# Reading an antibody interface with Ormenosvirus Gp85

The target is Gp85 from Ormenosvirus, and the sequence used here may be a single domain of it. The site is built mostly from strands, with neighbouring loop and helix residues, and it mixes polar, charged and hydrophobic side chains.

Target sequence: MVFQHGDVYHYQQYKGFINWVGKEYITLCIRQTLKEDRLQLDSKSKYVQVNVCIFPQNWDKLIKSNETLSDIFP

Starting binder, a 225-residue antibody Fv: VH: QVQLVQSGAEVKKPGASVKVSCKASGYTFTDYDINWVRQAPGQGLEWMGLIMFELGQKNYAQKLQGRVTMTTDTSTSTAYMELRSLRSDDTAVYYCARMGIGNTLAYWGQGTLVTVSS VL: DIQMTQSPSSLSASVGDRVTITCKASQNVYKDLGWYQQKPGKAPKRLIYSASNLDSGVPSRFSGSGSGTEFTLTISNLQPEDFATYYCQQDYDFTTTFGQGTKLEIK

Folding the sequences together gives this model.
């Protein structure tokens, strides 16, 4: 399997995007929200993220989605 | 095949507690989150909370904070929901439900009627 | 919390009819919406996940559509077994919310 940053997958109940690709595991970002402070914050456009580490023995449980990152998160 | 089998009906007095069990089979218990949903007579579905195995966290509905505890016993593949300080408006059918694709509730237990009356 | 509003709250229809049930979210939930059928005395049954994907074993006369804030469940060629209560559901920030339900009755 070839993973690319930003590609969208289903894993178990989750849907998210590939946030990190490493030799020993990948991370799937299943939640991404803008930080709440400051209405015009986006010098502070950093997100709060929830990531799940997915190890190679579980990569066959990933189902690729045709959705884009902007289709699922802000 | 996935099954969720719940404990039997209960009758309680106001101020008591109830603990409902949900035994899961047919899948790896910790692969999917377990939710609890209740339904008062003639009413709609009300989400109570979930246990998130992958994230190691629990999330309870705001209205039930402080009164509800959700636990699991992974050795028996069993989830538990305890509701304390019962009131008459807690009379409902209580369901456990397993999360599935798209964060929807793929499988449901048969329901447990809890009646709270003086 | 996200508010989910279904319409109508109830409707009457005949066998063979086509009906549409609408669910509106108070904010963008993308396509993260499920539909459920419940018959009296029984647990809900999932019909649709991710707005438009039919669950296994659900007849093709059921369909779902929508994204963002407005979603529909359509039942074509109504059958006697389709008379039930229907719920929409979304999950946002690890919190699930159901619509209030739509009771579909035989006319």
């Amino acid at each position: 399997m070839v993973f690319q940053h930003g590609d969208v997958y289903h894993y178990q109940q989750y849907k998210g995007f590939i946030n990190w690709v490493g030799k020993e595991y990948i991370t799937l970002c299943i939640r991404q929200t803008l930080k709440e402070d400051r209405l015009q914050l986006d010098s502070k456009s950093k997100y709060v993220q929830v990531n799940v580490c997915i190890f190679p023995q579980n990569w066959d449980k990933l189902i690729k989605s045709n959705e884009t990152l902007s289709d699922i998160f802000p | 095949q996935v099954q969720l089998v719940q404990s039997g009906a209960e009758v309680k007095k106001p101020g008591a507690s109830v603990k409902v069990s949900c035994k899961a089979s047919g899948y790896t218990f910790t692969d999917y989150d377990i939710n609890w949903v209740r339904q008062a007579p003639g009413q709609g579905l009300e989400w109570m909370g979930l246990i998130m195995f992958e994230l190691g966290q629990k999330n309870y509905a705001q209205k039930l904070q402080g009164r509800v505890t959700m636990t699991t016993d992974t050795s028996t593949s069993t989830a538990y929901m305890e509701l304390r300080s019962l009131r008459s408006d807690d009379t409902a059918v209580y369901y456990c439900a397993r999360m599935g694709i798209g964060n929807t509730l793929a499988y449901w237990g048969q329901g447990t009627l809890v009646t709270v009356s003086s | 919390d996200i508010q989910m509003t279904q319409s109508p709250s109830s409707l009457s229809a005949s066998v063979g009819d086509r009906v549409t049930i609408t669910c509106k979210a108070s904010q963008n939930v993308y396509k993260d919406l499920g539909w459920y059928q419940q018959k009296p005395g029984k647990a809900p049954k999932r019909l649709i996940y991710s707005a438009s994907n039919l669950d296994s074993g659900v007849p093709s006369r059921f369909s779902g559509s929508g994204s963002g804030t407005e979603f529909t469940l359509t039942i074509s060629n109504l059958q006697p077994e389709d008379f039930a209560t229907y719920y929409c559901q979304q999950d946002y920030d690890f919190t699930t919310t159901f619509g209030q339900g739509t009771k579909l009755e035989i006319k």

Binder residues are marked VH or VL, and unmarked residues belong to the target. Numbering is sequential along each chain and follows no antibody scheme. Every verdict on binding comes from a computed assessment of a modelled interface, so neither structures nor outcomes are measured.

In the starting model, VH gathers around the target's Q12 and Q13, while VL reaches K15, I30, R31, V50 and the stretch from D71 to F73. Each step is compared with the parent sequence, meaning the best design so far.

## Step 1: VL K31H

Q: What happens when histidine replaces this lysine in CDR-L1?

A: VL K31H leaves predicted binding about unchanged, and the parent sequence stays. The lysine only grazes E67, and the histidine grazes K15, E67 and D71. Packing shifts elsewhere around Q13 and R31, but neither side chain at this position seems engaged enough to matter.

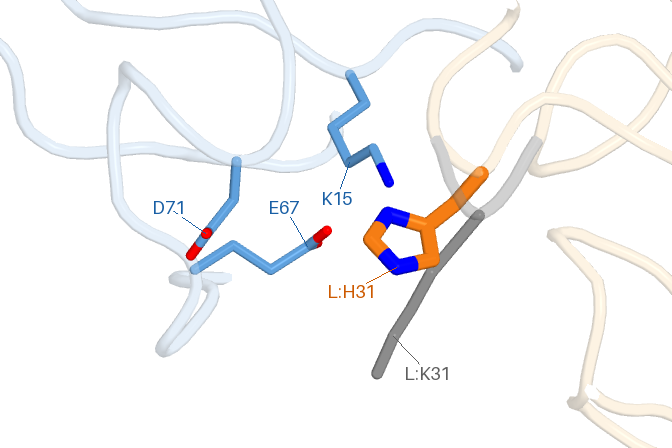
VL K31H, with the old side chain in gray, the new one in orange and target K15, E67 and D71 in blue. Here and below, any dashes link polar atoms that lie close in one sampled model; only those that persist from model to model count as bonds in the text.

## Step 2: VH D31S

Q: How does serine compare with this aspartate in CDR-H1?

A: VH D31S scores about level with the parent sequence and is not kept. Both residues hydrogen-bond to Q12 through the backbone, which probably explains why the side chain can lose its charge at little cost.

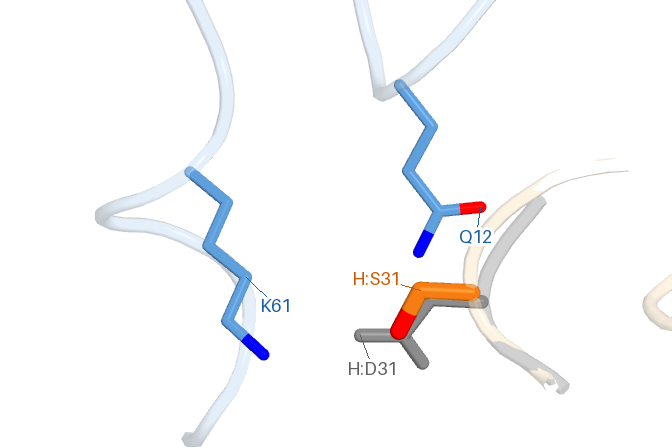
VH D31S beside target Q12 and K61.

## Step 3: VL D32Y and VL Y92W

Q: What follows from tyrosine in CDR-L1 together with tryptophan in CDR-L3?

A: With VL D32Y and VL Y92W, predicted binding is improved, and both are carried forward. VL position 32 trades a salt bridge with K15 for a hydrogen bond and packing with R31. Where VL Y92 only brushed T33, the tryptophan lies against R31, T33 and F73 and makes a backbone hydrogen bond to R31. VL D91 gains a backbone hydrogen bond to R31 too.

Some packing is lost: VH L55 on V50, VH N103 on Q13 and VL Y30 on I72. Aromatic rings suit arginine's flat, charged end, so surrounding R31 plausibly outweighs those losses. Neither replacement can be credited alone.

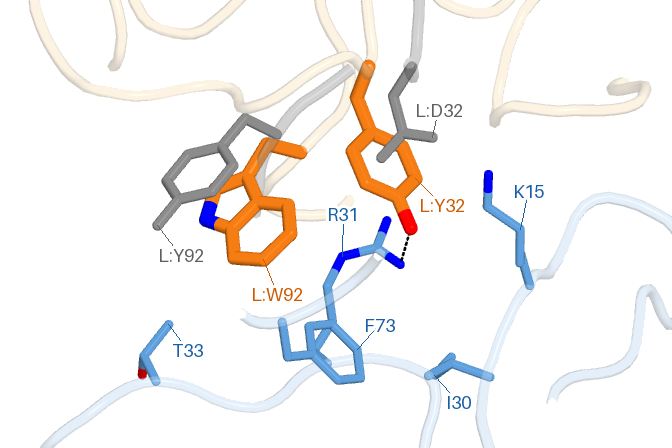
VL D32Y and VL Y92W with target K15, I30, R31, T33 and F73.

## Step 4: VL F94W

Q: What does a larger aromatic ring do at this CDR-L3 position?

A: VL F94W scores below the parent sequence and is dropped. Phenylalanine rests against I30, R31 and V50, whereas tryptophan keeps I30 and R31 but loses V50. New packing of VH D33 on Q13 and a hydrogen bond from VL S50 to K15 do not compensate. The smaller ring may fit this patch more closely.

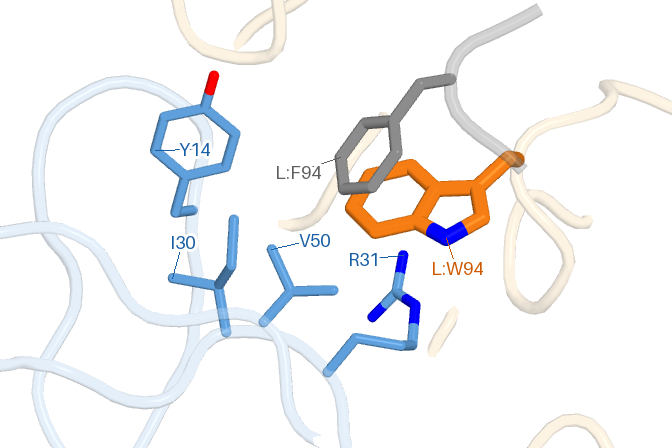
VL F94W among target Y14, I30, R31 and V50.

## Step 5: VL Y32N and VL F94Q

Q: How does the design fare with amides in place of these CDR-L1 and CDR-L3 rings?

A: VL Y32N with VL F94Q greatly reduces predicted binding, so neither is kept. In the parent, VL Y32 hydrogen-bonds to R31 and leans on it, while VL F94 covers I30, R31 and V50. The variant cannot be placed reliably on the target. Loss of aromatic surface is a reasonable explanation, though each replacement's share is unknown.

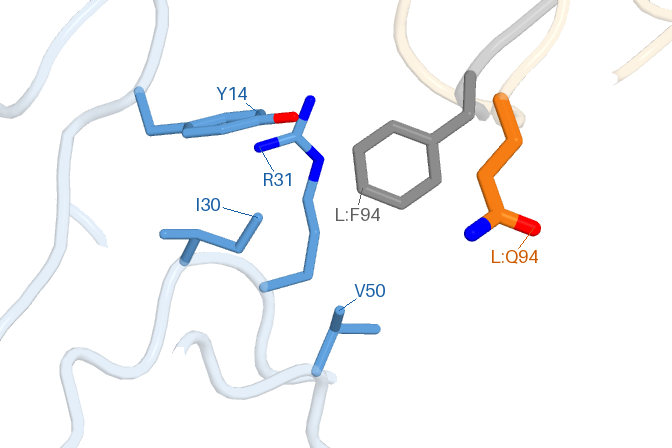
VL F94Q laid onto the earlier design's pose, with target Y14, I30, R31 and V50.

## Step 6: VH L55W

Q: What is the effect of tryptophan in place of leucine in CDR-H2?

A: VH L55W scores far below the parent sequence, and leucine stays. The leucine makes only glancing contact with Y14, V50, N51 and V52, and the variant has no dependable modelled position. Light contact need not mean spare room: a rigid indole may be too bulky here.

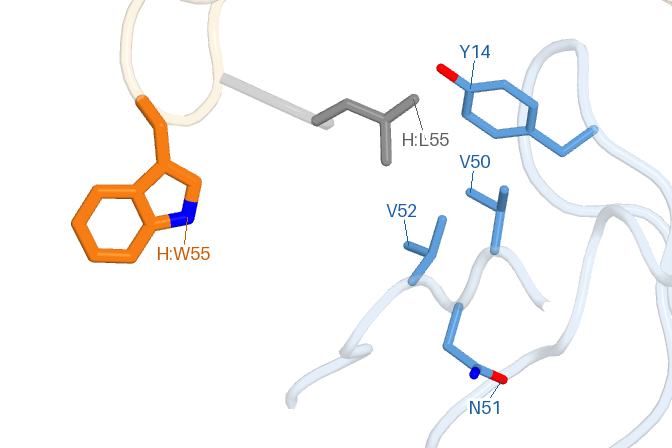
VH L55W laid onto the earlier design's pose, near target Y14, V50, N51 and V52.

## Step 7: VH D33V

Q: What if this CDR-H1 aspartate becomes valine?

A: Predicted binding is sharply reduced by VH D33V, which is discarded. The aspartate hydrogen-bonds to Q13, something a valine side chain cannot do. That loss is a likely cause, although the variant's placement is too uncertain to show its contacts.

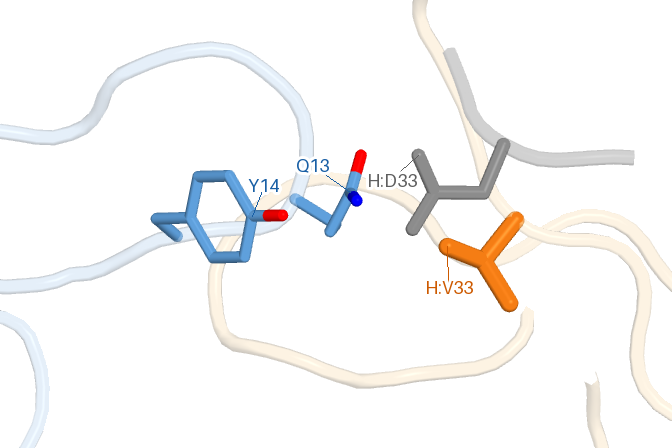
VH D33V next to target Q13 and Y14.

## Step 8: VL Y30L

Q: How does leucine compare with this tyrosine in CDR-L1?

A: VL Y30L scores above the parent sequence and is adopted. By this stage the tyrosine only skims T33. Leucine instead settles against P74, and VH L55 regains its packing on V50. A compact nonpolar side chain plausibly suits the proline ring, though the restored VH contact may also contribute.

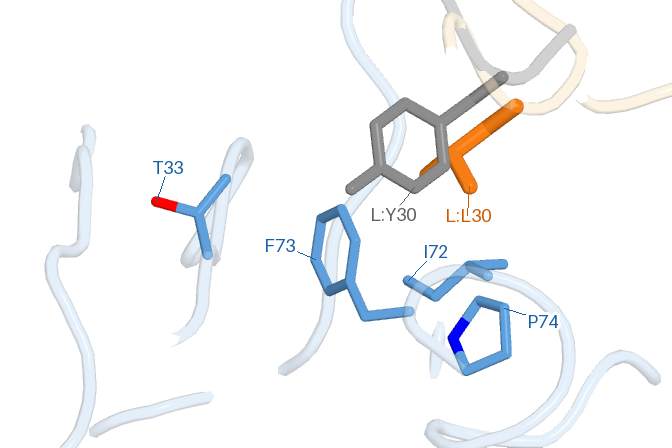
VL Y30L with target T33, I72, F73 and P74.

## Step 9: VL F94W

Q: What does this CDR-L3 replacement do now that the parent carries VL L30?

A: This time VL F94W greatly reduces predicted binding, and it is again dropped. Tryptophan touches I30, R31 and V50 just as phenylalanine does, but VH L55 loses V50. In both backgrounds some packing on V50 disappears, suggesting that the larger ring disturbs the fit around that valine.

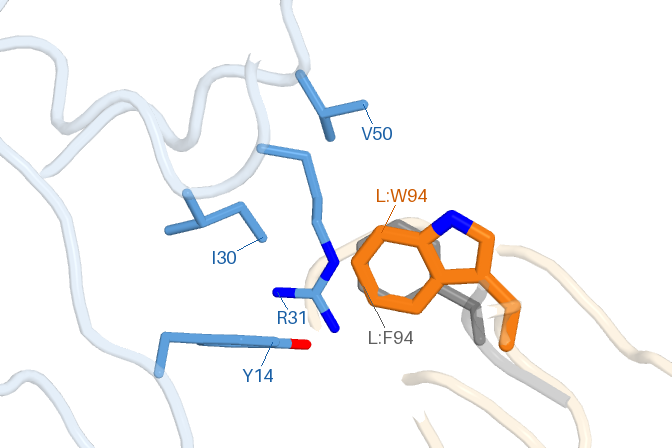
VL F94W beside target Y14, I30, R31 and V50.

## Step 10: VH Y32R

Q: What happens when arginine takes this tyrosine's place in CDR-H1?

A: VH Y32R scores far below the parent sequence and is set aside. Either residue lies against Q12, but with arginine, VH I101 loses its packing on H10 and VH N103 loses its backbone-to-backbone hydrogen bond with Q13. The tyrosine may therefore help hold CDR-H3 against the target.

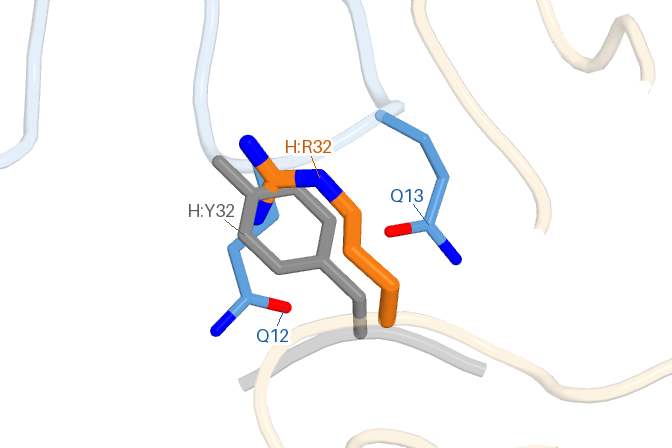
VH Y32R alongside target Q12 and Q13.

## Step 11: VH D31Q and VL F94D

Q: What comes of glutamine in CDR-H1 combined with aspartate in CDR-L3?

A: Together, VH D31Q and VL F94D leave predicted binding much reduced, and the parent sequence stands. In this parent, VH D31 has a salt bridge with K61 as well as its backbone bond to Q12, and VL F94 covers I30, R31 and V50. No trustworthy arrangement emerges for the variant. Since VH position 31 accepted serine, a charge against hydrophobic I30 and V50 is the likelier problem, but it is not tested alone.

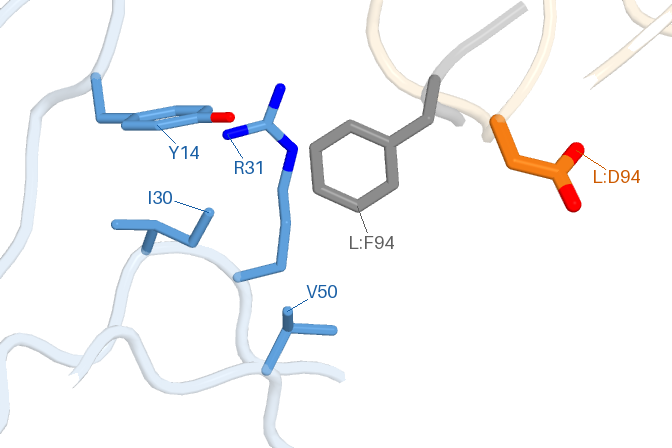
VL F94D laid onto the earlier design's pose, with target Y14, I30, R31 and V50.

## Step 12: VH Y32R and VL L30A

Q: How does the CDR-H1 arginine behave when paired with alanine in CDR-L1?

A: VH Y32R with VL L30A scores far below the parent sequence, and neither is retained. The arginine still meets Q12, and the alanine touches F73 as well as leucine's partner, P74. VL N28 gains packing on P74, VL Y32 gains it on K15, and VL K31 forms a salt bridge with D71. However, VH L55 and VL F94 both lose V50.

VH Y32R was very costly by itself and could account for this result, so the alanine's own effect remains unclear.

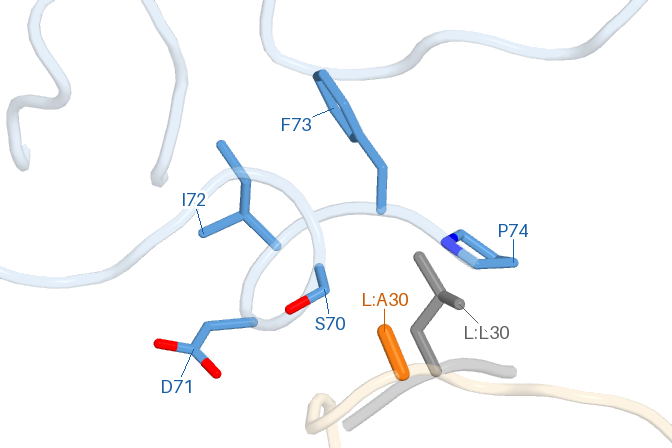
VL L30A near target S70, D71, I72, F73 and P74.

## Step 13: VH D33L

Q: What does leucine do in place of this CDR-H1 aspartate?

A: With VH D33L, predicted binding is greatly reduced, so aspartate remains. The model cannot settle on a placement. Like valine, leucine has no polar group to take over the hydrogen bond to Q13, which strengthens the inference that this position needs one.

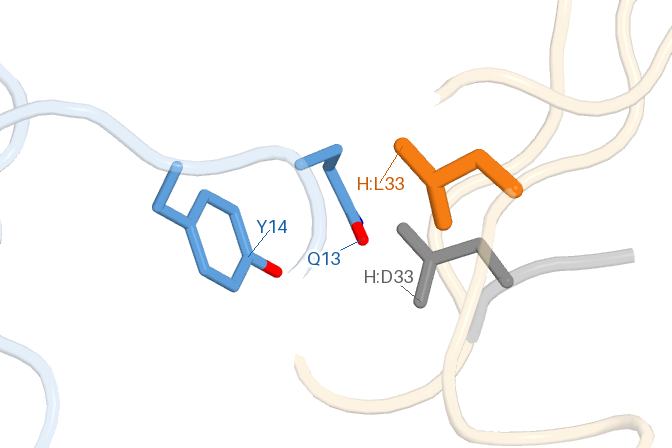
VH D33L beside target Q13 and Y14.

## Step 14: VH D31E

Q: What is the effect of lengthening this acidic CDR-H1 side chain?

A: Predicted binding is essentially unchanged by VH D31E, and it is not adopted. Glutamate keeps the salt bridge with K61 and adds packing there, but the backbone bond to Q12 goes. As serine was also neutral in an earlier parent, this position appears fairly tolerant.

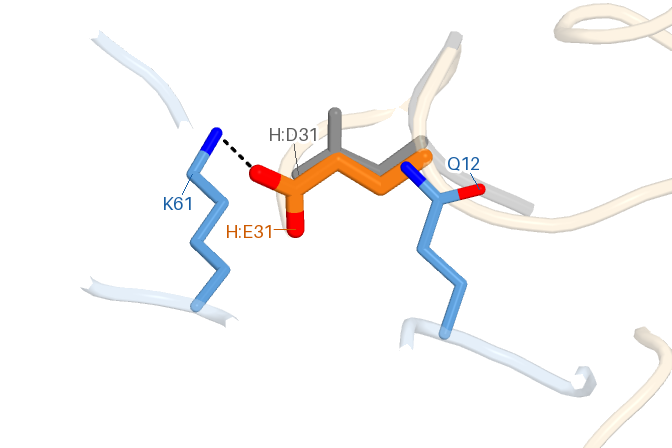
VH D31E with target Q12 and K61.

## Step 15: VH D31F and VH N103W

Q: How does the design respond to aromatic rings at these CDR-H1 and CDR-H3 positions?

A: VH D31F with VH N103W scores far below the parent sequence, and both are dropped. In the parent, VH D31 engages Q12 and K61, and the backbone of VH N103 bonds to that of Q13. The variant's position on the target is unresolved. Tryptophan might crowd the backbone pairing, but its effect cannot be separated from phenylalanine's.

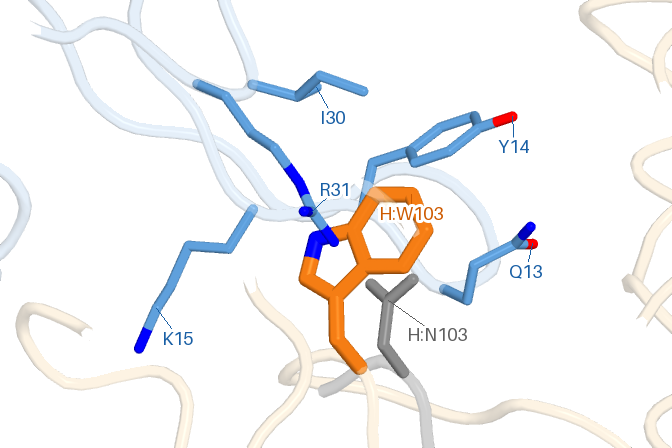
VH N103W among target Q13, Y14, K15, I30 and R31.

## Step 16: VH N103E

Q: What happens with glutamate at the same CDR-H3 position?

A: VH N103E improves predicted binding and joins the parent sequence. Glutamate preserves asparagine's backbone bond with Q13, adds packing on Q13 and Y14, and forms a salt bridge with R31. Nearby, VH Y32 gains packing on Q13 and VH D33 gains a hydrogen bond to Y14, while VL Y32 gives up its hydrogen bond to R31. Glutamate's length and charge probably let it reach the arginine without disturbing the backbone pairing.

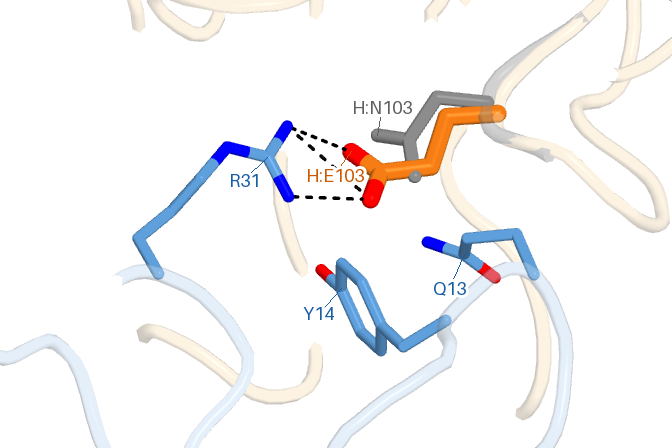
VH N103E with target Q13, Y14 and R31.

## Step 17: VH L55F and VH M99H

Q: What results from phenylalanine in CDR-H2 together with histidine in CDR-H3?

A: Predicted binding is much reduced with VH L55F and VH M99H, and the parent sequence is kept. There, VH L55 rests on V50 and VH M99 on Q13, but the variant yields no reliable complex. Rings may fit poorly where more flexible chains sat, which would agree with VH L55W, although neither replacement is isolated.

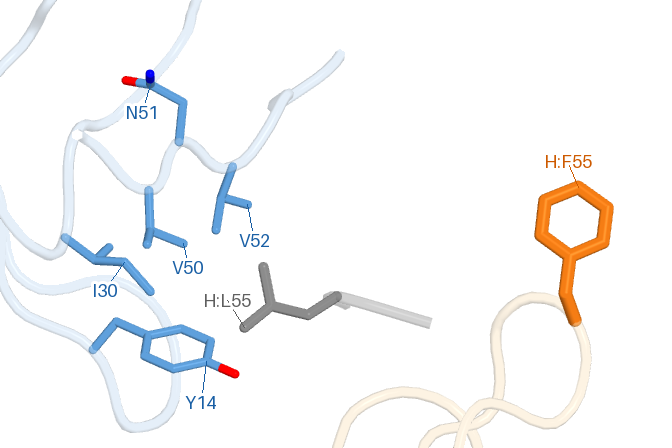
VH L55F laid onto the earlier design's pose, near target Y14, I30, V50, N51 and V52.

## The resulting design

The best design overall comes from step 16 and carries VL D32Y, VL Y92W, VL Y30L and VH N103E. It scores far above the starting design, and its interface is predicted with confidence.

Final sequence: VH: QVQLVQSGAEVKKPGASVKVSCKASGYTFTDYDINWVRQAPGQGLEWMGLIMFELGQKNYAQKLQGRVTMTTDTSTSTAYMELRSLRSDDTAVYYCARMGIGETLAYWGQGTLVTVSS VL: DIQMTQSPSSLSASVGDRVTITCKASQNVLKYLGWYQQKPGKAPKRLIYSASNLDSGVPSRFSGSGSGTEFTLTISNLQPEDFATYYCQQDWDFTTTFGQGTKLEIK

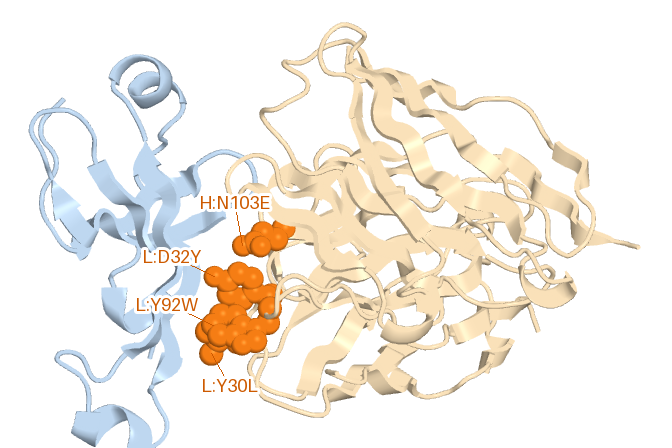
The whole final complex, with the target in pale blue, the binder in pale orange and side chains that differ from the start as orange spheres.

## What Gp85 wants from a binder

The predictions favor surrounding target R31 with aromatic rings and a complementary charge. VL Y32 and VL W92, tested as a pair, supply rings, and VH E103 supplies the salt bridge.

Along Q12 to Y14, they favor hydrogen bonding from VH D33 and the backbones of VH G102 and VH E103, supported by packing from VH Y32, VH E54 and VH M99. On the nonpolar patches, they favor a close match in size: VL F94 against I30 and V50, VH L55 against V50, and VL L30 against P74. There is some freedom at VH position 31, where serine or glutamate scores like aspartate, and at VL position 31, where histidine scores like lysine.

The predictions argue against valine or leucine at VH position 33, arginine at VH position 32, and tryptophan at VH position 55 or VL position 94. Polar residues at VL position 94, asparagine at VL position 32, and the rings tried in VH D31F, VH L55F, VH M99H and VH N103W also warrant caution, though that evidence comes only from paired replacements.